Researcher: The binder covers a largely hydrophobic helical face and a neighbouring loop, edged with charged residues, on an acyl carrier protein from Streptomyces cellostaticus.

The target: MSVDNVEQPCWDEKFDSVLRQILPELPAVTPEIWDRELRALGLNSVKMVELLLRLETAYGTTLFDDDLDHRHFSTPRTMWDFVARRVNLDAAK

The starting nanobody, numbered sequentially rather than by an antibody scheme: QVQLVESGGGSVQAGGSLRLSCAASGYTDGIVLMAWFRQAPGKGDERVAVILPRASRTNYADSVKGRFTISQDNAKNTVYLQMNSLKPEDTALYYCASSFDLFSLNDYDNWGQGTQVTVSS

This is the structural model for those sequences.
Amino acid sequence: MSVDNVEQPCWDEKFDSVLRQILPELPAVTPEIWDRELRALGLNSVKMVELLLRLETAYGTTLFDDDLDHRHFSTPRTMWDFVARRVNLDAAK
Amino acid sequence: QVQLVESGGGSVQAGGSLRLSCAASGYTDGIVLMAWFRQAPGKGDERVAVILPRASRTNYADSVKGRFTISQDNAKNTVYLQMNSLKPEDTALYYCASSFDLFSLNDYDNWGQGTQVTVSS
């Protein structure tokens, strides 16, 4: 019986690839990094702008719009949740 | 230290246009975000437009979308707010803000003192 049900990657491979382009020294994806502050992982505001633009290109969506909220930029998990929500909204069109 | 000075406010008839300027001086190298806010009498602050200068990306409040345009002159460290089709409800003190940080969109590092815009019927 597992203490954790399944260690599941929080995000897909595309998100992981883009994140590592911006943060090439990011540790292996484990539960310890999912909720770590992005600033503590080395993401400054200049790199955040680059990250947003690369994510928009990778997913074919718009992230910098009316729903721009600092909570989306707190951790890798919250940023992934934001991207996934925007992709779902675009698919429902 | 960054100093922000607004200009271009004034009085105009409804349907008219104004262009506001916000000049930044001092240590501006780290600015990643600039915004225009307004405060109408008896109301709280409203963020009307945002620009990411390094990416030339913009965002607008629904109340001004299609009527206002934020832009930047990178060589002059100046942002502009072009306001067209002005309405009496656009009457407010307009002020700019800058931030070195994308992690707090309403907790800006520097604020201007503002320029008054008055739109009469």

Modeller: All the structures and outcomes here come from computation, not from experiment.

Researcher: What about L102W with F103E, in the binder's CDR3?

Modeller: L102 touches target M48 and V49 and hydrogen-bonds to S45 through its backbone, while F103 meets R39, M48 and F73. The mutant is expected to be a weaker binder. It has no reliable placement, perhaps because a charge replaces a ring among hydrophobic neighbours.

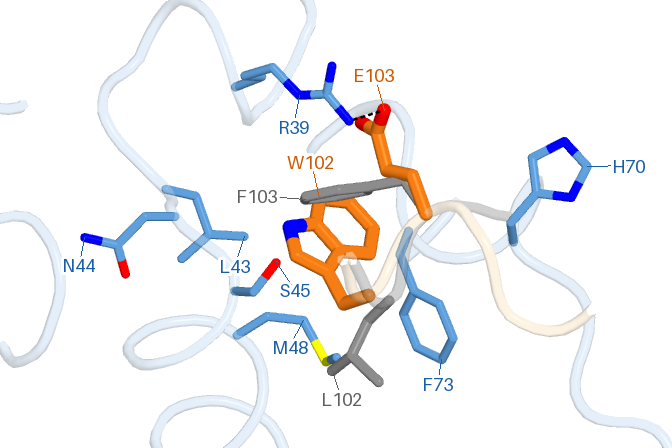
L102W and F103E near target R39, M48 and F73, with old side chains gray, new ones orange and target residues blue. Dashes in these pictures mark polar contacts in a single prediction; some don't hold up in repeat predictions, and the text doesn't count them.

Researcher: And L102W alone?

Modeller: With only the leucine beside M48 and V49 replaced, expected binding is about unchanged. Tryptophan reaches target L52, F64 and F73, but binder F100 loses its backbone bond to S45. This implicates F103E, alone or in combination, in the previous loss.

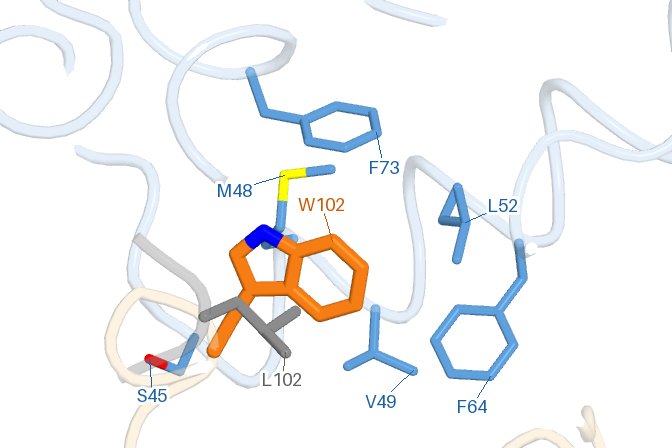
L102W with target S45, M48, L52, F64 and F73.

Researcher: What does R57F with L102Y do?

Modeller: R57, in CDR2, lies against target L53 and F64 and forms a salt bridge with E56; L102 touches M48 and V49. A weaker binder is expected. Its placement is uncertain, though phenylalanine cannot supply that salt bridge.

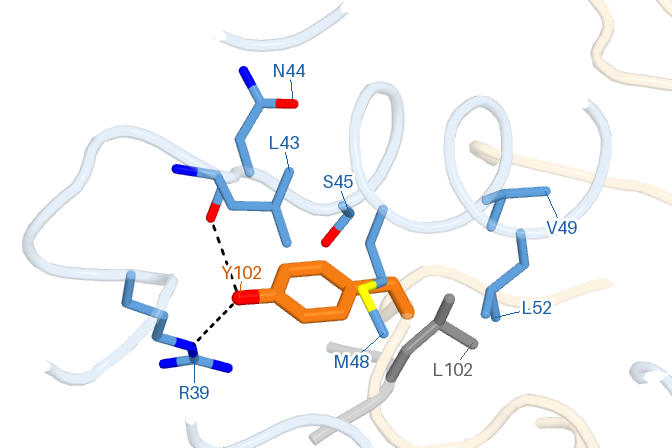
L102Y near target S45, M48, V49 and L52.

Researcher: How about R54I and N59V, both in CDR2?

Modeller: R54 touches target V46, and N59 meets F64 and D65, hydrogen-bonding to the D65 backbone. This mutant is expected to be a stronger binder and becomes the working design. I54 contacts V49, while V59 gives up the hydrogen bond but touches F64, D65 and D66. Nonpolar side chains plausibly suit these surroundings, though neither edit can be credited separately.

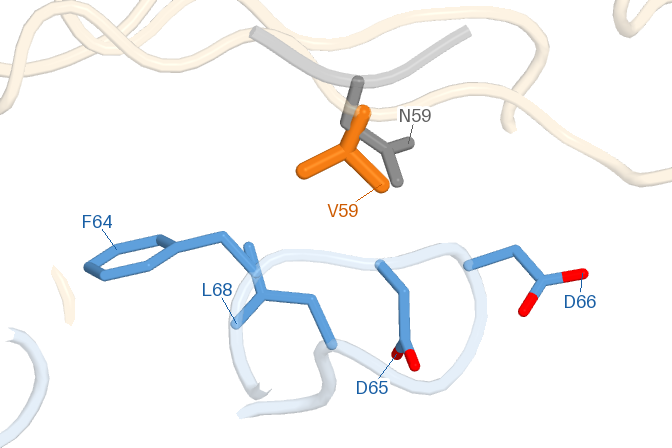
N59V with target F64, D65, D66 and L68.

Researcher: What happens with L105V and N106D in CDR3?

Modeller: L105 rests against target L68, D69, H70 and F73, and N106 hydrogen-bonds to D69 and H70. The mutant is expected to bind about as well as the working design. Yet V105 only grazes H70 and D106 has no lasting contact, so the old interactions seem dispensable in this pose.

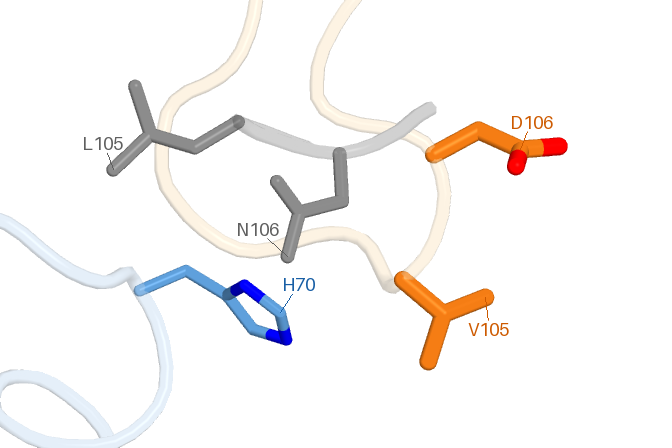
L105V and N106D near target H70, with the old binder overlaid on the new pose.

Researcher: And S104W?

Modeller: S104 just brushes target H70. Expected binding stays much the same. The tryptophan lies against R39, apparently without net benefit.

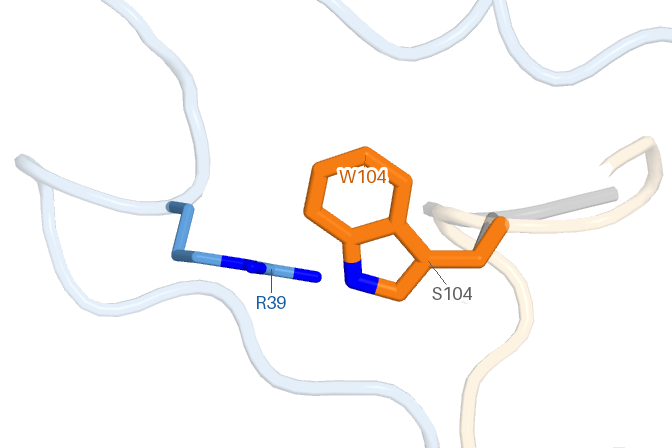
S104W beside target R39.

Researcher: What about L102V with S104T?

Modeller: L102 now contacts target S45 and M48, and S104 skims H70. Neither a stronger nor a weaker binder is expected. Valine retains those contacts and adds F73, while threonine finds no steady partner, suggesting that this pose tolerates different sizes at 102.

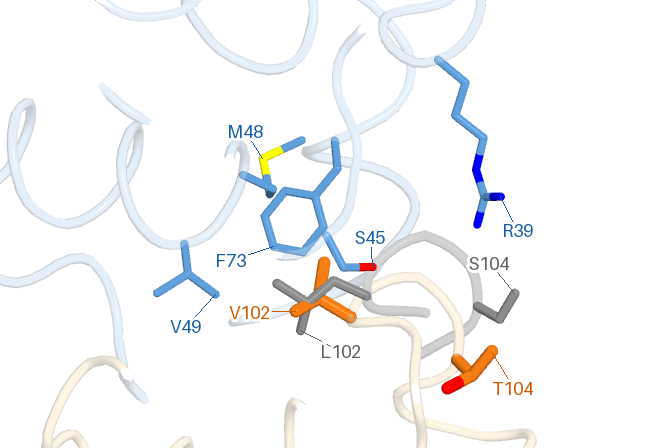
L102V and S104T near target S45, M48 and F73.

Researcher: How do R57F and L102Y fare on the current working design?

Modeller: Here R57 pairs with target E56 and touches F64, while L102 meets S45 and M48. The mutant is expected to be a much weaker binder. Again no dependable pose emerges, and losing the charge pair may contribute.

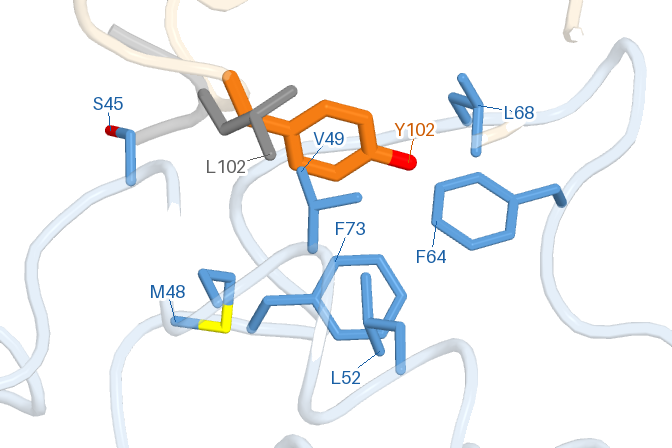
L102Y near target M48, V49, L52 and F64.

Researcher: What does D101E do in CDR3?

Modeller: D101 forms a salt bridge with target R39 and a hydrogen bond with S45. A much stronger binder is expected, so this becomes the working design. Glutamate, longer by a methylene, keeps the S45 bond but drops the salt bridge, and the pose shifts. Binder V32 gains contact with V46 and V49, and framework R47 pairs with target D66. The gain probably comes from this reseating.

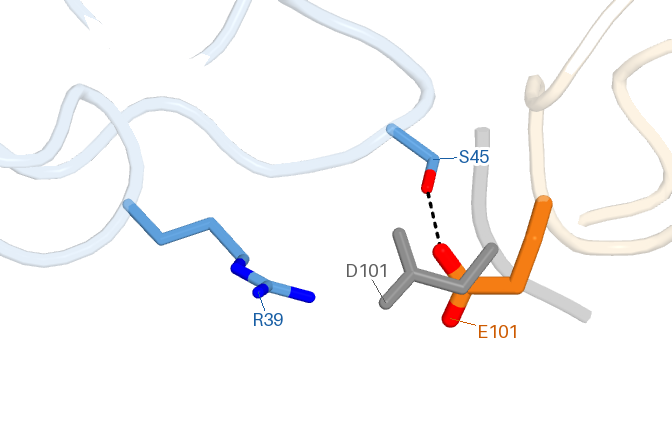
D101E with target R39 and S45.

Researcher: How about I54K with L105R?

Modeller: In the shifted pose, I54 touches target V46 and V49, and L105 meets F64, D65 and L68. This pair is expected to make a far weaker binder. No trustworthy pose results, plausibly because both edits bring charge to mostly hydrophobic surfaces.

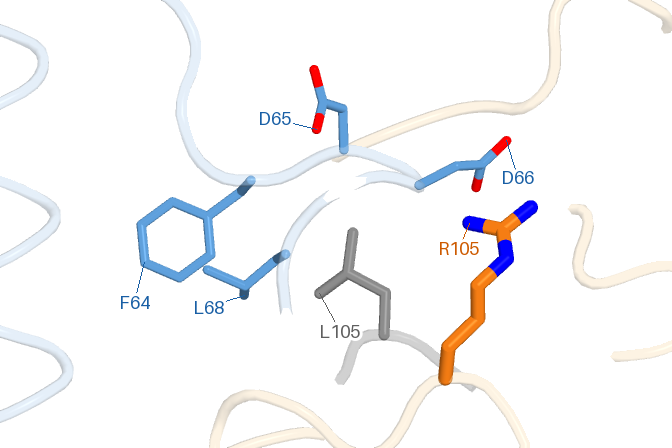
L105R near target F64, D65 and L68, with the mutant overlaid on the earlier pose.

Researcher: And L102R with L105F?

Modeller: L102 now lies against target L68 and F73, and L105 against F64, D65 and L68. Much weaker binding is expected. The placement is unresolved; a buried arginine, a crowded ring or both could be responsible.

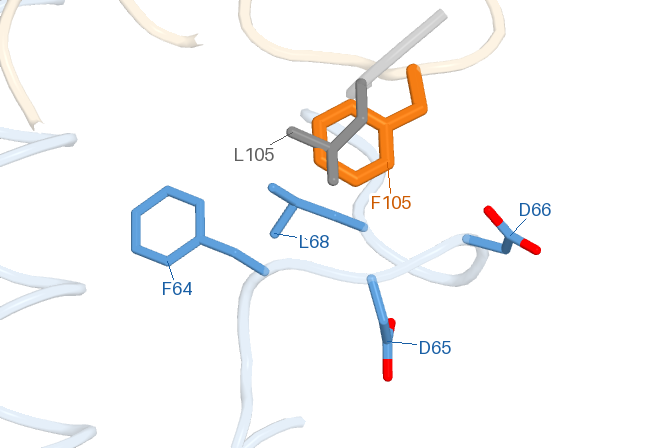
L105F near target F64, D65, D66 and L68.

Researcher: What about L102F with F103Y?

Modeller: L102 touches target L68 and F73, while F103 rests on H70 and shares a backbone hydrogen bond with it. The mutant is expected to be a weaker binder. Y103 preserves those contacts and F102 spreads to V49, L52 and F64, but binder V32 loses V49 and F100 loses its S45 bond. The larger ring may unsettle its neighbours.

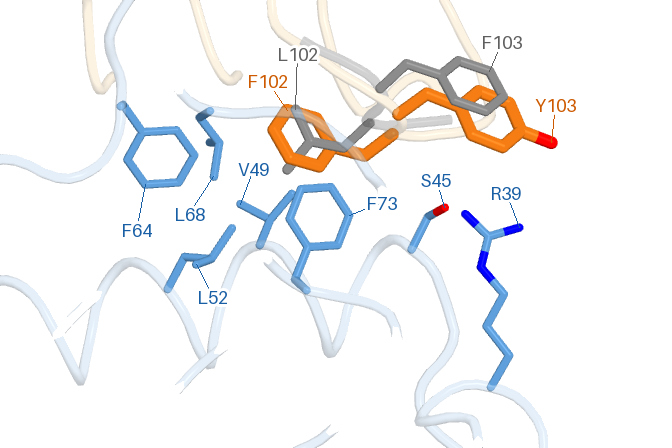
L102F and F103Y near target V49, L52, F64, L68 and F73.

Researcher: How does S104D fare?

Modeller: S104 now lightly touches target L68. We expect a weaker binder. The aspartate brushes L68 and D69, where like charges may repel, and binder V32 loses V49.

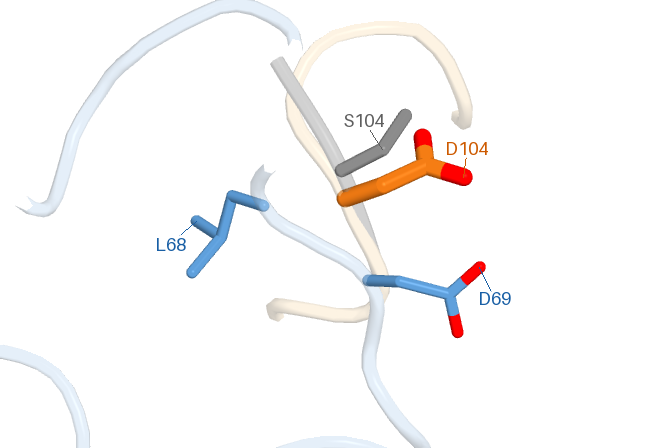
S104D beside target L68 and D69.

Researcher: And I54V with L102Y?

Modeller: I54 covers target V46 and V49, and L102 meets L68 and F73. The expectation is a far weaker binder, with no reliable pose to explain it. Every mutant carrying Y102 so far has fared poorly, although that edit has never appeared alone.

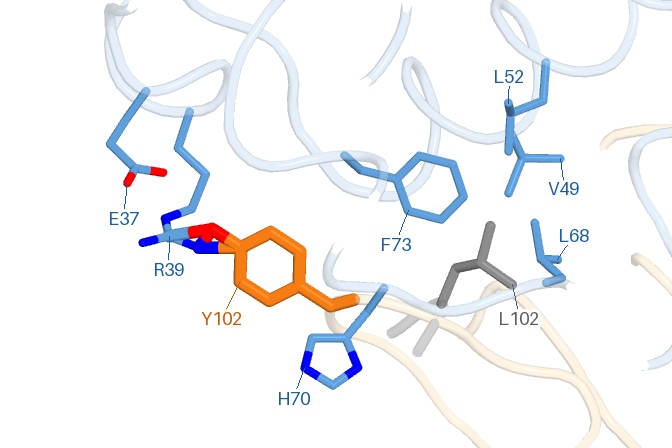
L102Y near target V49, L52, L68 and F73.

Researcher: What does R57M do?

Modeller: R57 lies along target L53 and pairs with E56. This mutant is expected to be a much weaker binder. Methionine touches L53 and F64 but cannot form the salt bridge, and binder F100 and E101 lose their bonds to S45. The charge pair likely helps hold the whole pose.

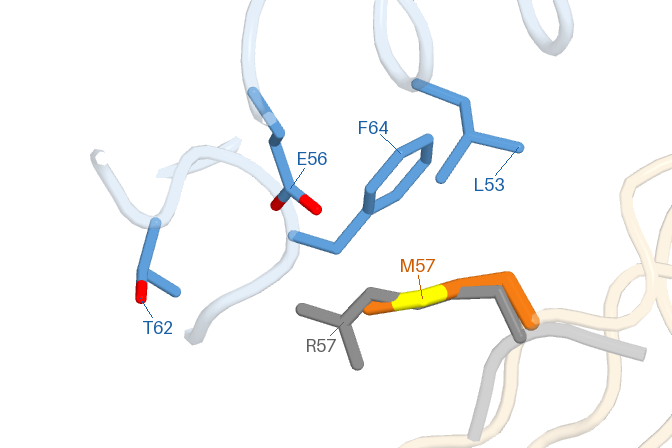
R57M with target L53, E56 and F64.

Researcher: What about L102F by itself?

Modeller: It replaces the leucine against target L68 and F73, and a far weaker binder is expected. The ring reaches M48, V49 and L52, but binder V32 again loses V49 and F100 its S45 bond. Bulk seems costly in this pose, although the contacts don't explain why the loss was milder with F103Y.

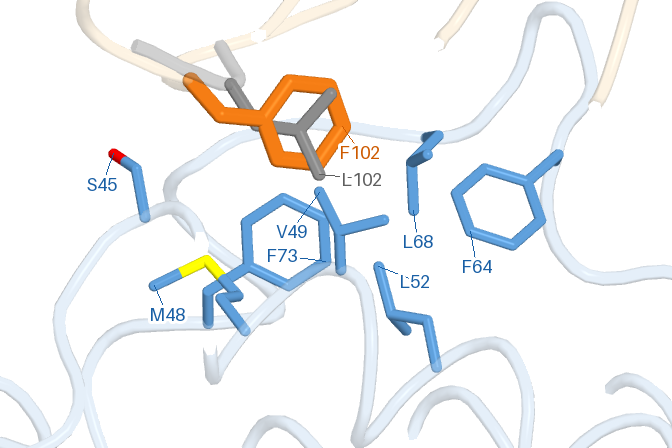
L102F with target M48, V49, L52 and L68.

Researcher: How about I54D with L102D?

Modeller: I54 contacts target V46 and V49; L102 contacts L68 and F73. Binding is expected to be much weaker. The mutant has no dependable placement, probably because carboxylates shed water poorly against hydrocarbon side chains.

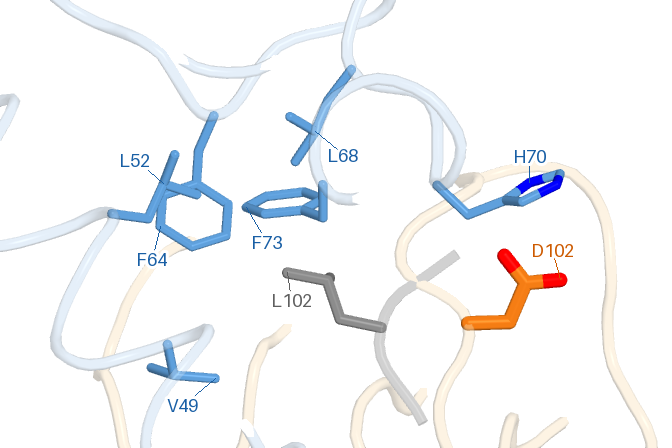
L102D near target V49, F64, L68 and F73.

Researcher: And L102I?

Modeller: This swaps the leucine touching target L68 and F73 for its isomer. The mutant is expected to be a weaker binder. Isoleucine meets V49 and F64 instead, and binder E101 loses its S45 bond. Since the size is the same, the branching pattern probably matters.

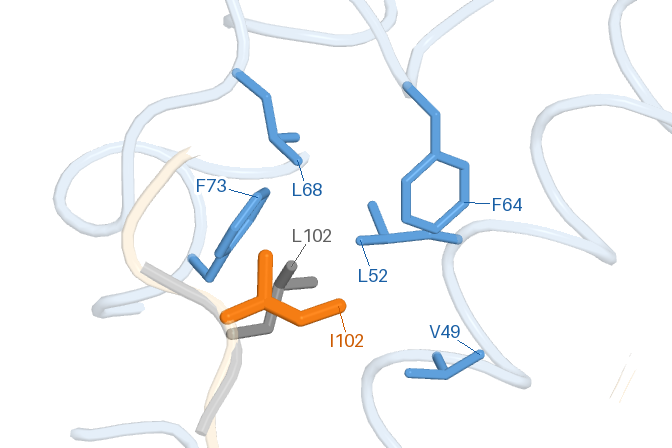
L102I among target V49, F64, L68 and F73.

Researcher: What happens with E101Q and F103R?

Modeller: E101 hydrogen-bonds to target S45, while F103 rests on H70 with a backbone-to-backbone bond. A stronger binder is expected, and both edits join the working design. Q101 only grazes R39 and S45, and R103 keeps the H70 interactions, so the contacts don't explain the gain. A more positive binder might suit this acidic target, but neither edit is isolated.

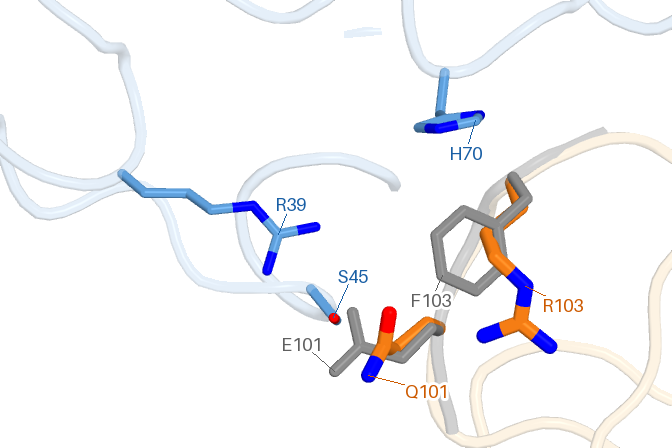
F103R and E101Q with target R39, S45 and H70.

Researcher: Which design is best overall?

Modeller: This last one, carrying R54I, N59V, D101Q by way of glutamate, and F103R. It has a confidently modelled interface and is expected to be a much stronger binder than the start.

Its sequence: QVQLVESGGGSVQAGGSLRLSCAASGYTDGIVLMAWFRQAPGKGDERVAVILPIASRTVYADSVKGRFTISQDNAKNTVYLQMNSLKPEDTALYYCASSFQLRSLNDYDNWGQGTQVTVSS

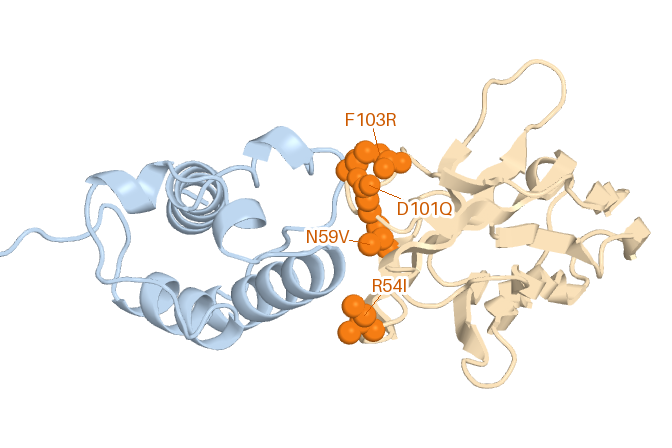
The final complex, with the target pale blue, the binder pale orange and side chains that differ from the start as orange spheres.

Researcher: So what does this target want from a binder?

Modeller: The predictions favor aliphatic side chains over its hydrophobic face: binder V32 and I54 on target V46 and V49, L52 on V49 and F64, V59 on F64, L102 on V49 and L68, and L105 on F64 and L68. At the edges, they favor binder R57 paired with target E56 and R47 with D66, plus backbone hydrogen bonds from F100 to S45 and R103 to H70. Position 101 does better with glutamate than aspartate, and glutamine works alongside R103, so a salt bridge to target R39 appears unnecessary.

In the final pose, they disfavor removing the arginine at 57, placing aspartate at 104, or exchanging L102 for a ring or even isoleucine. Charges at 54, 102 and 105 also look best avoided, though those appear only in paired edits.